User: How does a nanobody grip a helical surface where greasy leucines, isoleucines and a tyrosine lie among charged side chains? The target is a GatB/YqeY domain-containing protein from an Acidobacteriota bacterium.

Target: MKSREKTTVNVLRMILSDLHNRKIAAGEDLDKEQIVAALRTAVKQRREAAEQFSQGGRQDRAEAELGEIEVIKAYLPKLLESDELSAAVDEAIANTGASLPSDMGKVMGQLMSRYQGRVDGKLANALVRQRLAG

Starting nanobody: QVQLQESGGGLVQPGGSLRLSCAASGTISGFEPWGWYRQAPGKERELVASILLWVLEKYAESVEGRFTISRDNVKNTLYLQMNSLKPEDTAMYYCRDELTLSWGQGTQVTVSS

Expert: It has to cover the nonpolar patch without burying unpaired charges. All structures and effects on binding here are a prediction model's estimates, not measurements. Numbering runs sequentially along each chain, without an antibody scheme.

Initially, the binder's CDR2 loop gathers around target Y75, which hydrogen-bonds to binder S50, and reaches target K32, I35 and A74. In CDR3, R96 forms a salt bridge with target E5, L99 rests on target L12 and L16, and L101 meets target M1, E5 and V9. The best design so far serves as the parent sequence for each variant.

User: What does F31Q+L53F+L56Y do to the binder?

Expert: It is predicted to impair binding. In CDR2, F53 spreads from target I35 onto I15, L16, L19 and L39, while Y56 leaves I35 and hydrogen-bonds to the backbone of target Y75. However, binder S50 loses its hydrogen bond to Y75, so the larger rings may gain surface by disturbing an existing fit.

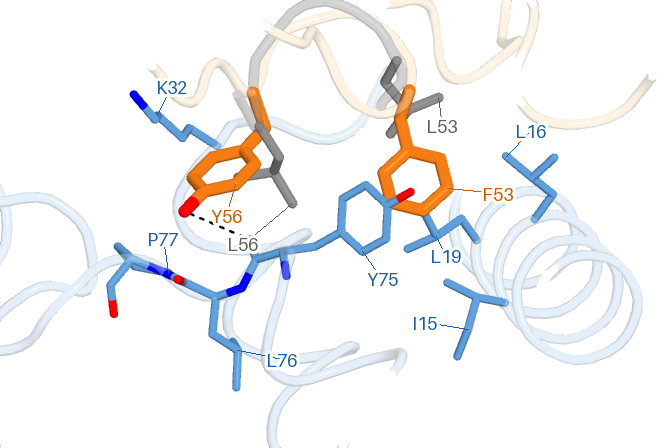
Binder L56Y and L53F near target L16, L19, K32 and Y75, with old side chains gray, new ones orange and target residues blue. These views use one predicted model apiece and draw its polar contacts as dashes; the text follows the consensus of the predictions, so the two can differ.

User: What about G30K+W54G+E57T+L99I?

Expert: This variant is predicted to bind better and becomes the parent sequence. In CDR1, K30 forms a salt bridge with target D29, where glycine had no steady contact. I99 keeps target L12 and L16 and adds R13. Binder position 54 gives up only glancing contacts, and T57 grazes target A74 and Y75. Charge pairing and closer packing could both contribute.

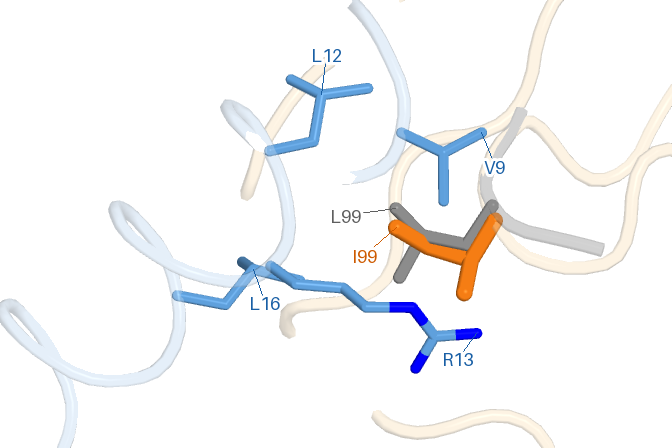
Binder L99I beside target V9, L12, R13 and L16.

User: How does S50T+L56D fare?

Expert: It scores far below the parent sequence. Binder T50 loses serine's hydrogen bond and packing with target Y75, and binder K58 slips off A74 and Y75. Where L56 covered target K32, I35 and V36, aspartate only brushes K32. A carboxylate is probably a poor cover for that nonpolar surface.

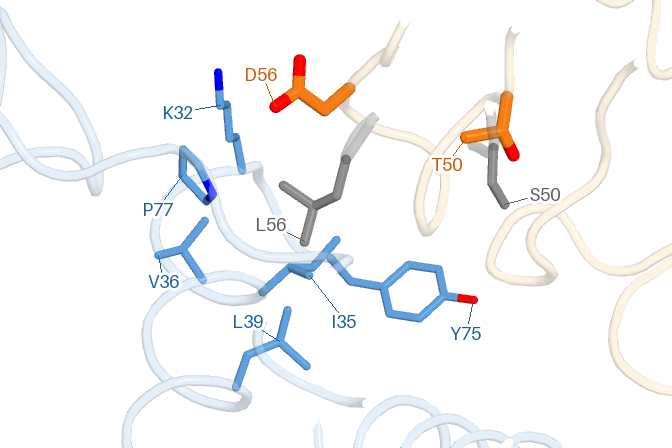
Binder L56D and S50T with target K32, I35, V36 and Y75.

User: And K58R+E98R?

Expert: The pair is predicted to bind much worse. Binder R58 lies against target A74 and Y75 as lysine did, and position 98 stays marginal, although binder S50 stops packing on Y75. These small shifts don't explain so large a drop.

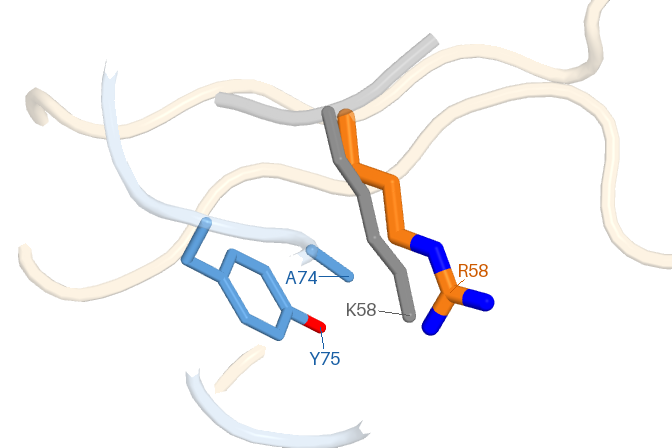
Binder K58R beside target A74 and Y75.

User: What happens with I51T+V55T+T57I in CDR2?

Expert: The variant scores below the parent sequence. All three positions keep the same faint contacts, among target K32, I35, A74 and Y75, and binder P33 even gains packing on target L16. The contacts leave this result unexplained.

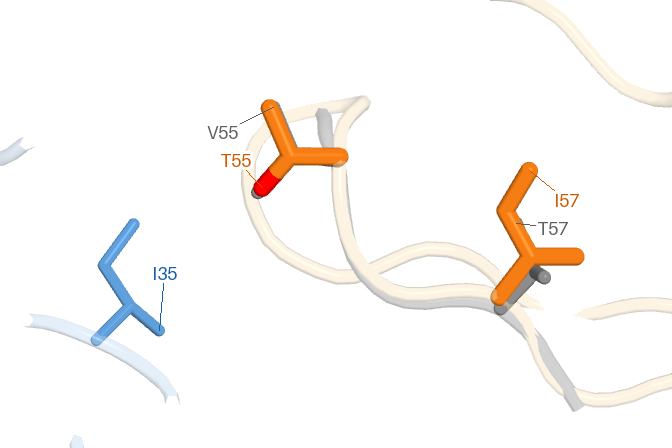
Binder V55T and T57I, shown with target I35.

User: What comes of K30N+L52E+L53G+T57W?

Expert: It is predicted to impair binding severely, and the model cannot place the nanobody reliably. In the parent sequence, K30 pairs with target D29, L52 rests on Y75, and L53 covers L19 and I35. Removing that positive charge and both leucines plausibly undermines the fit.

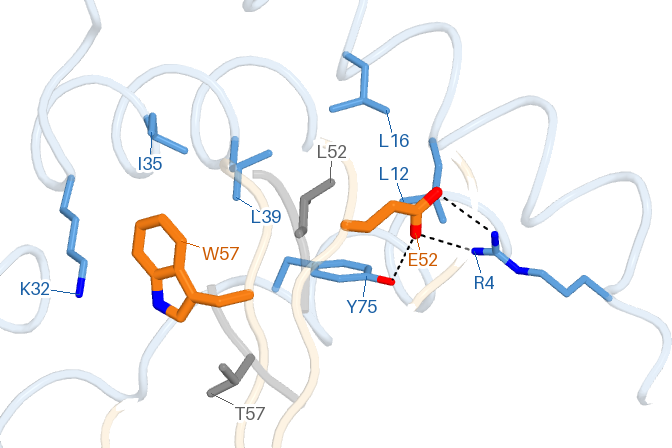
Binder L52E and T57W near target L16, I35, L39 and Y75.

User: How about K30R+L52V?

Expert: This scores far below the parent sequence, with no trustworthy pose. Arginine keeps the charge that paired with target D29, and valine is nonpolar like the leucine against target Y75. Side-chain shape may therefore matter at one or both positions.

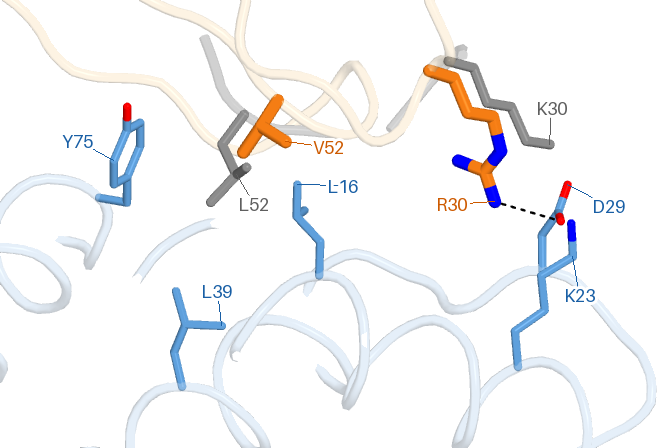
Binder L52V and K30R with target L16, D29 and Y75.

User: What is the effect of F31Y+P33Y+L53Q+L56P?

Expert: It is predicted to bind far worse, and its placement is uncertain. The CDR2 leucines that covered target L19, K32, I35 and V36 give way to a polar amide and a backbone-restricting proline. Tyrosine may also be too bulky where binder P33 skimmed target L12, L16 and Y75.

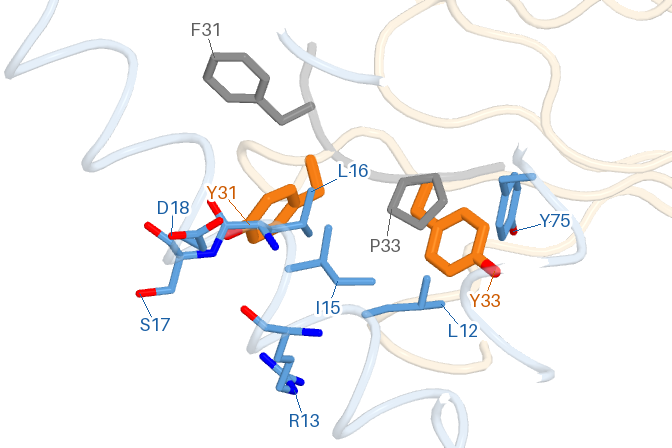
Binder F31Y and P33Y, laid onto the earlier design's pose, near target L12, I15, L16 and Y75.

User: What does F31W+R96Y do?

Expert: It is predicted to impair binding greatly. Binder W31 settles onto target L16, L19, H20 and K23, whereas phenylalanine made only light contact. But Y96 loses arginine's salt bridge with target E5, and neighboring binder L101 loses target V9. The missing charge pair is a plausible cause, though it isn't isolated.

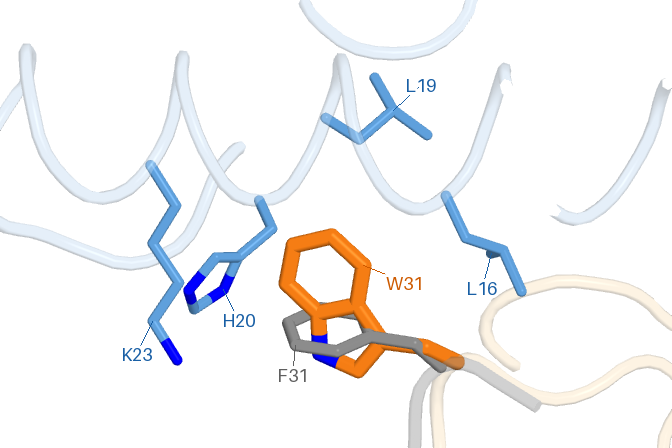
Binder F31W beside target L16, L19, H20 and K23.

User: And F31L+L52I+L53H+L56F?

Expert: The variant scores far below the parent sequence and has no dependable pose. Binder F31 was only loosely engaged, but the three CDR2 leucines together covered target Y75, L19, K32, I35 and V36. Reshaping them all at once may spoil that surface.

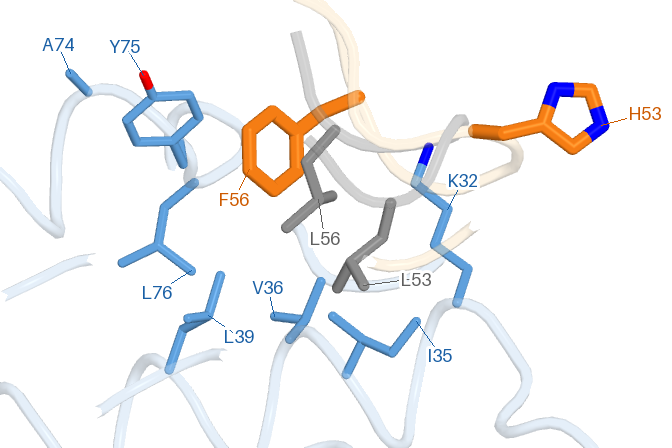
Binder L56F and L53H near target K32, I35, V36 and Y75.

User: Where does E32N+W34L in CDR1 stand?

Expert: It is predicted to improve binding, and both substitutions enter the parent sequence. Binder position 32 still just grazes target L16, position 34 has no steady contact either way, and binder L53 loses target L19. The contacts don't account for the gain; an effect on the loop's shape is one possibility.

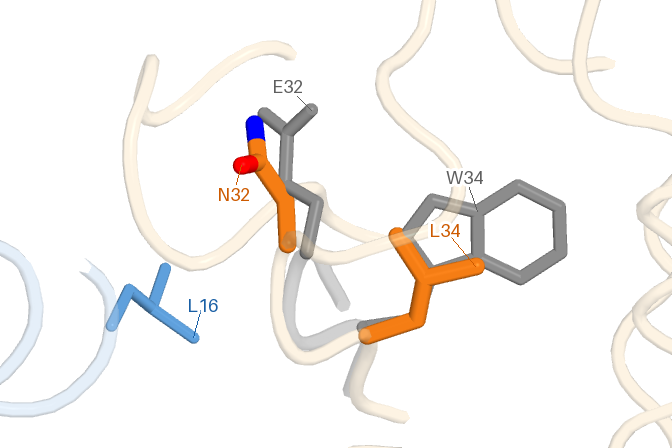
Binder E32N and W34L, shown with target L16.

User: What about N32D+P33F+I99L?

Expert: This is predicted to bind worse. Binder F33 presses on target L12 and Y75, and L99 trades its packing on target L12 and R13 for a backbone hydrogen bond to R13. Binder D32 puts a charge against target L16, while binder L56 loses Y75 and L101 loses E5. The ring may be displacing other contacts.

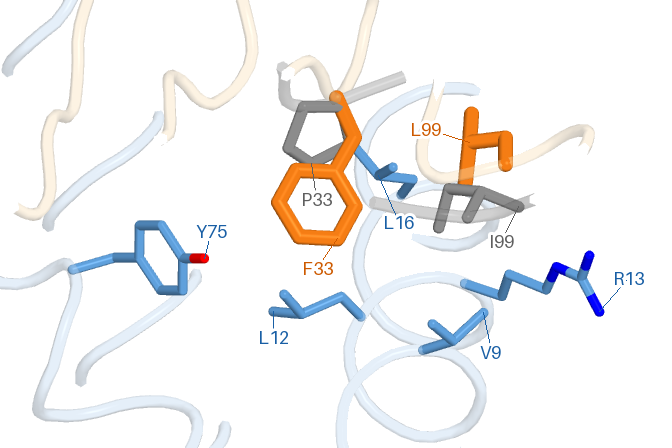
Binder I99L and P33F with target L12, R13, L16 and Y75.

User: How does S29D+N32R+P33V+T57G compare?

Expert: It scores about level with the parent sequence, which is kept. Binder V33 turns proline's light touch on target L12, L16 and Y75 into real packing, and binder L53 gains L16 and L19. The other three substituted positions remain peripheral. The added packing is either worth little here or offset by other changes.

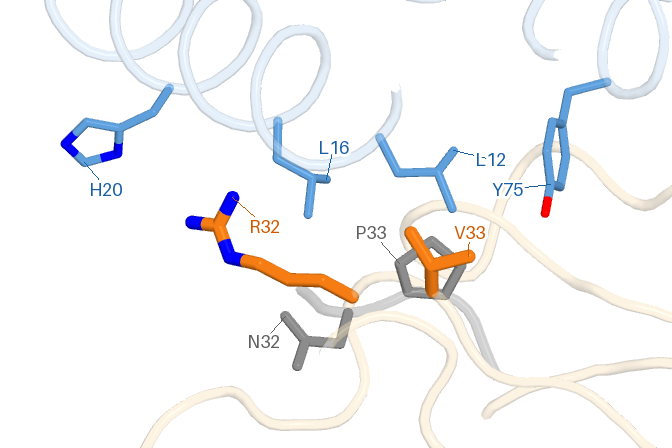
Binder P33V and N32R near target L12, L16, H20 and Y75.

User: What happens with S50F+T57L+K58V+I99L?

Expert: It is predicted to bind much worse, with no reliable placement. Phenylalanine lacks the hydroxyl that binder S50 offered target Y75, and valine is much shorter than the lysine that lay along A74 and Y75. Both could weaken the hold on that tyrosine, while L99 also reshapes the contact with target L12, R13 and L16.

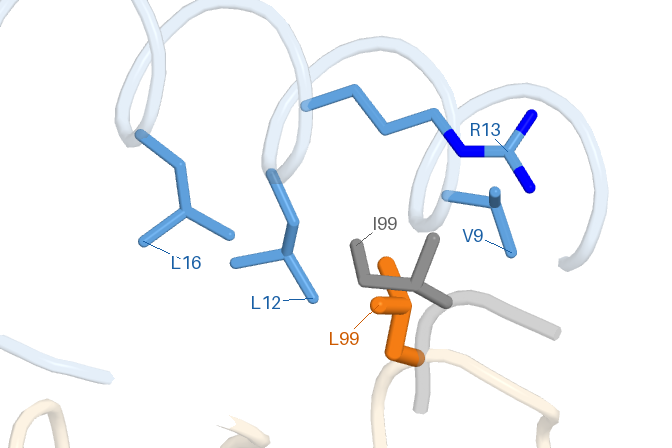
Binder I99L with target V9, L12, R13 and L16.

User: And S50R+I51Q+L52I+L56F?

Expert: This variant scores far below the parent sequence. Binder R50 and I52 still meet target Y75, but the hydrogen bond from position 50 is gone. F56 leaves target I35 and Y75 for P77, and binder K58 loses A74 and Y75. New contacts from binder K30 and F31 apparently cannot offset the loosening around the tyrosine.

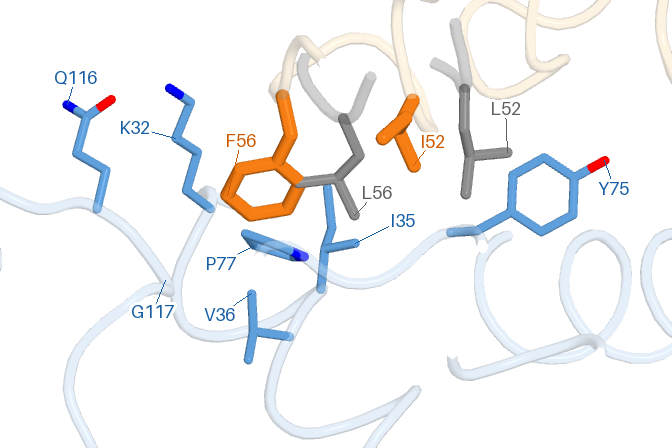
Binder L56F and L52I near target K32, I35, Y75 and P77.

User: What does F31L+P33V+L53A do?

Expert: It is predicted to improve binding and becomes the parent sequence. Binder L31 sits on target L19 and H20, where phenylalanine only brushed L16, and V33 fits against L12, L16 and Y75. A53 retains just a light touch on L19 and I35, and binder K30 pairs with target D29. Earlier variants containing L31 or V33 show no predicted gain, so the benefit may depend on the combination, perhaps with alanine making room for CDR1.

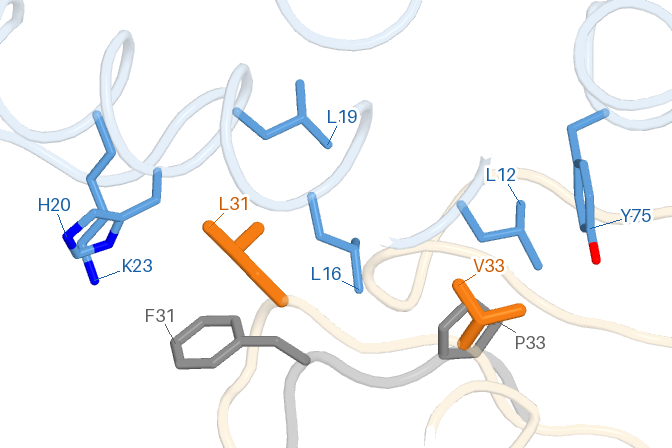
Binder P33V and F31L with target L12, L16, L19, H20 and Y75.

User: How does L31R+N32D+L52F+T57L fare?

Expert: It is predicted to bind worse. Binder F52 extends from target Y75 to I15, L16, L19, I35 and L39, and K58 gains hydrogen bonds to the target backbone. Yet R31 loses leucine's hold on target L19 and H20, while the binder's K30 salt bridge, S50 hydrogen bond and L56 contact with Y75 all disappear. Broader coverage seems not to repay those losses.

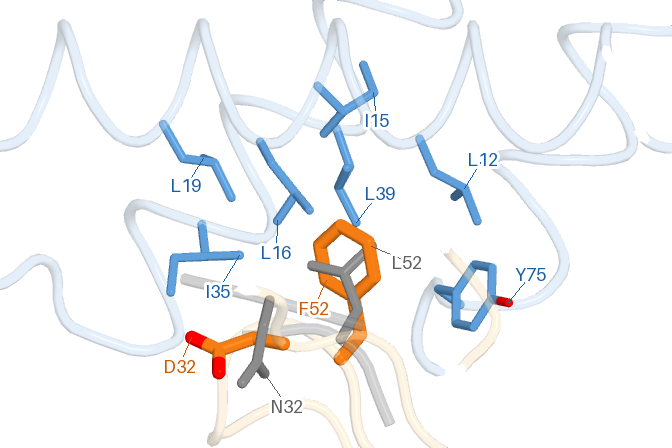
Binder L52F and N32D near target L16, L19, I35, L39 and Y75.

User: Which design comes out best overall?

Expert: The one carrying G30K+F31L+E32N+P33V+W34L+L53A+W54G+E57T+L99I. It is predicted to bind far better than the starting nanobody, and its interface is modelled with confidence.

Final nanobody: QVQLQESGGGLVQPGGSLRLSCAASGTISKLNVLGWYRQAPGKERELVASILAGVLTKYAESVEGRFTISRDNVKNTLYLQMNSLKPEDTAMYYCRDEITLSWGQGTQVTVSS

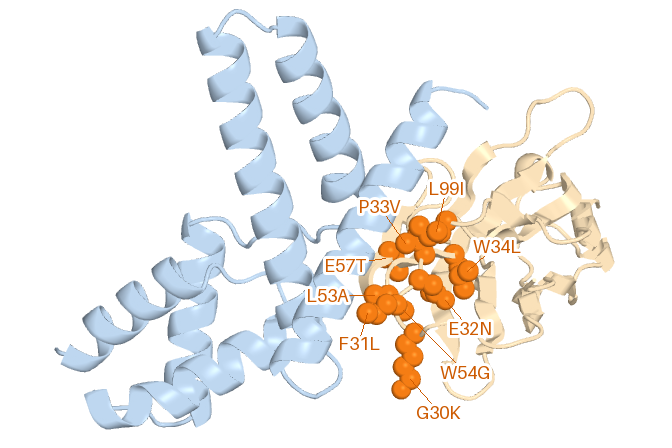
The whole final complex, with the target pale blue, the binder pale orange and side chains that differ from the start as orange spheres.

User: So what does this target want from a binder?

Expert: The predictions favor a snug enclosure of target Y75: a small hydrogen-bonding serine at binder position 50, leucines at 52 and 56, and lysine at 58. Binder L56 also covers target K32, I35, V36 and L39, with V55 helping at I35.

Along the target's other nonpolar surface, they favor moderately sized aliphatic side chains: binder L31 on L19 and H20, V33 on L12 and L16, I99 on L12, R13 and L16, and L101, never varied, on M1, E5 and V9. Positive charges at binder positions 30 and 96 pair with target D29 and E5, and positions 53 and 54 can be small.

They disfavor replacing binder S50, L52, L56 or K58, removing the charge at 96, and putting aromatic rings at 33, 52 or 56, even when those reach more of the target. Every variant combines substitutions, so these single-position preferences remain inferences.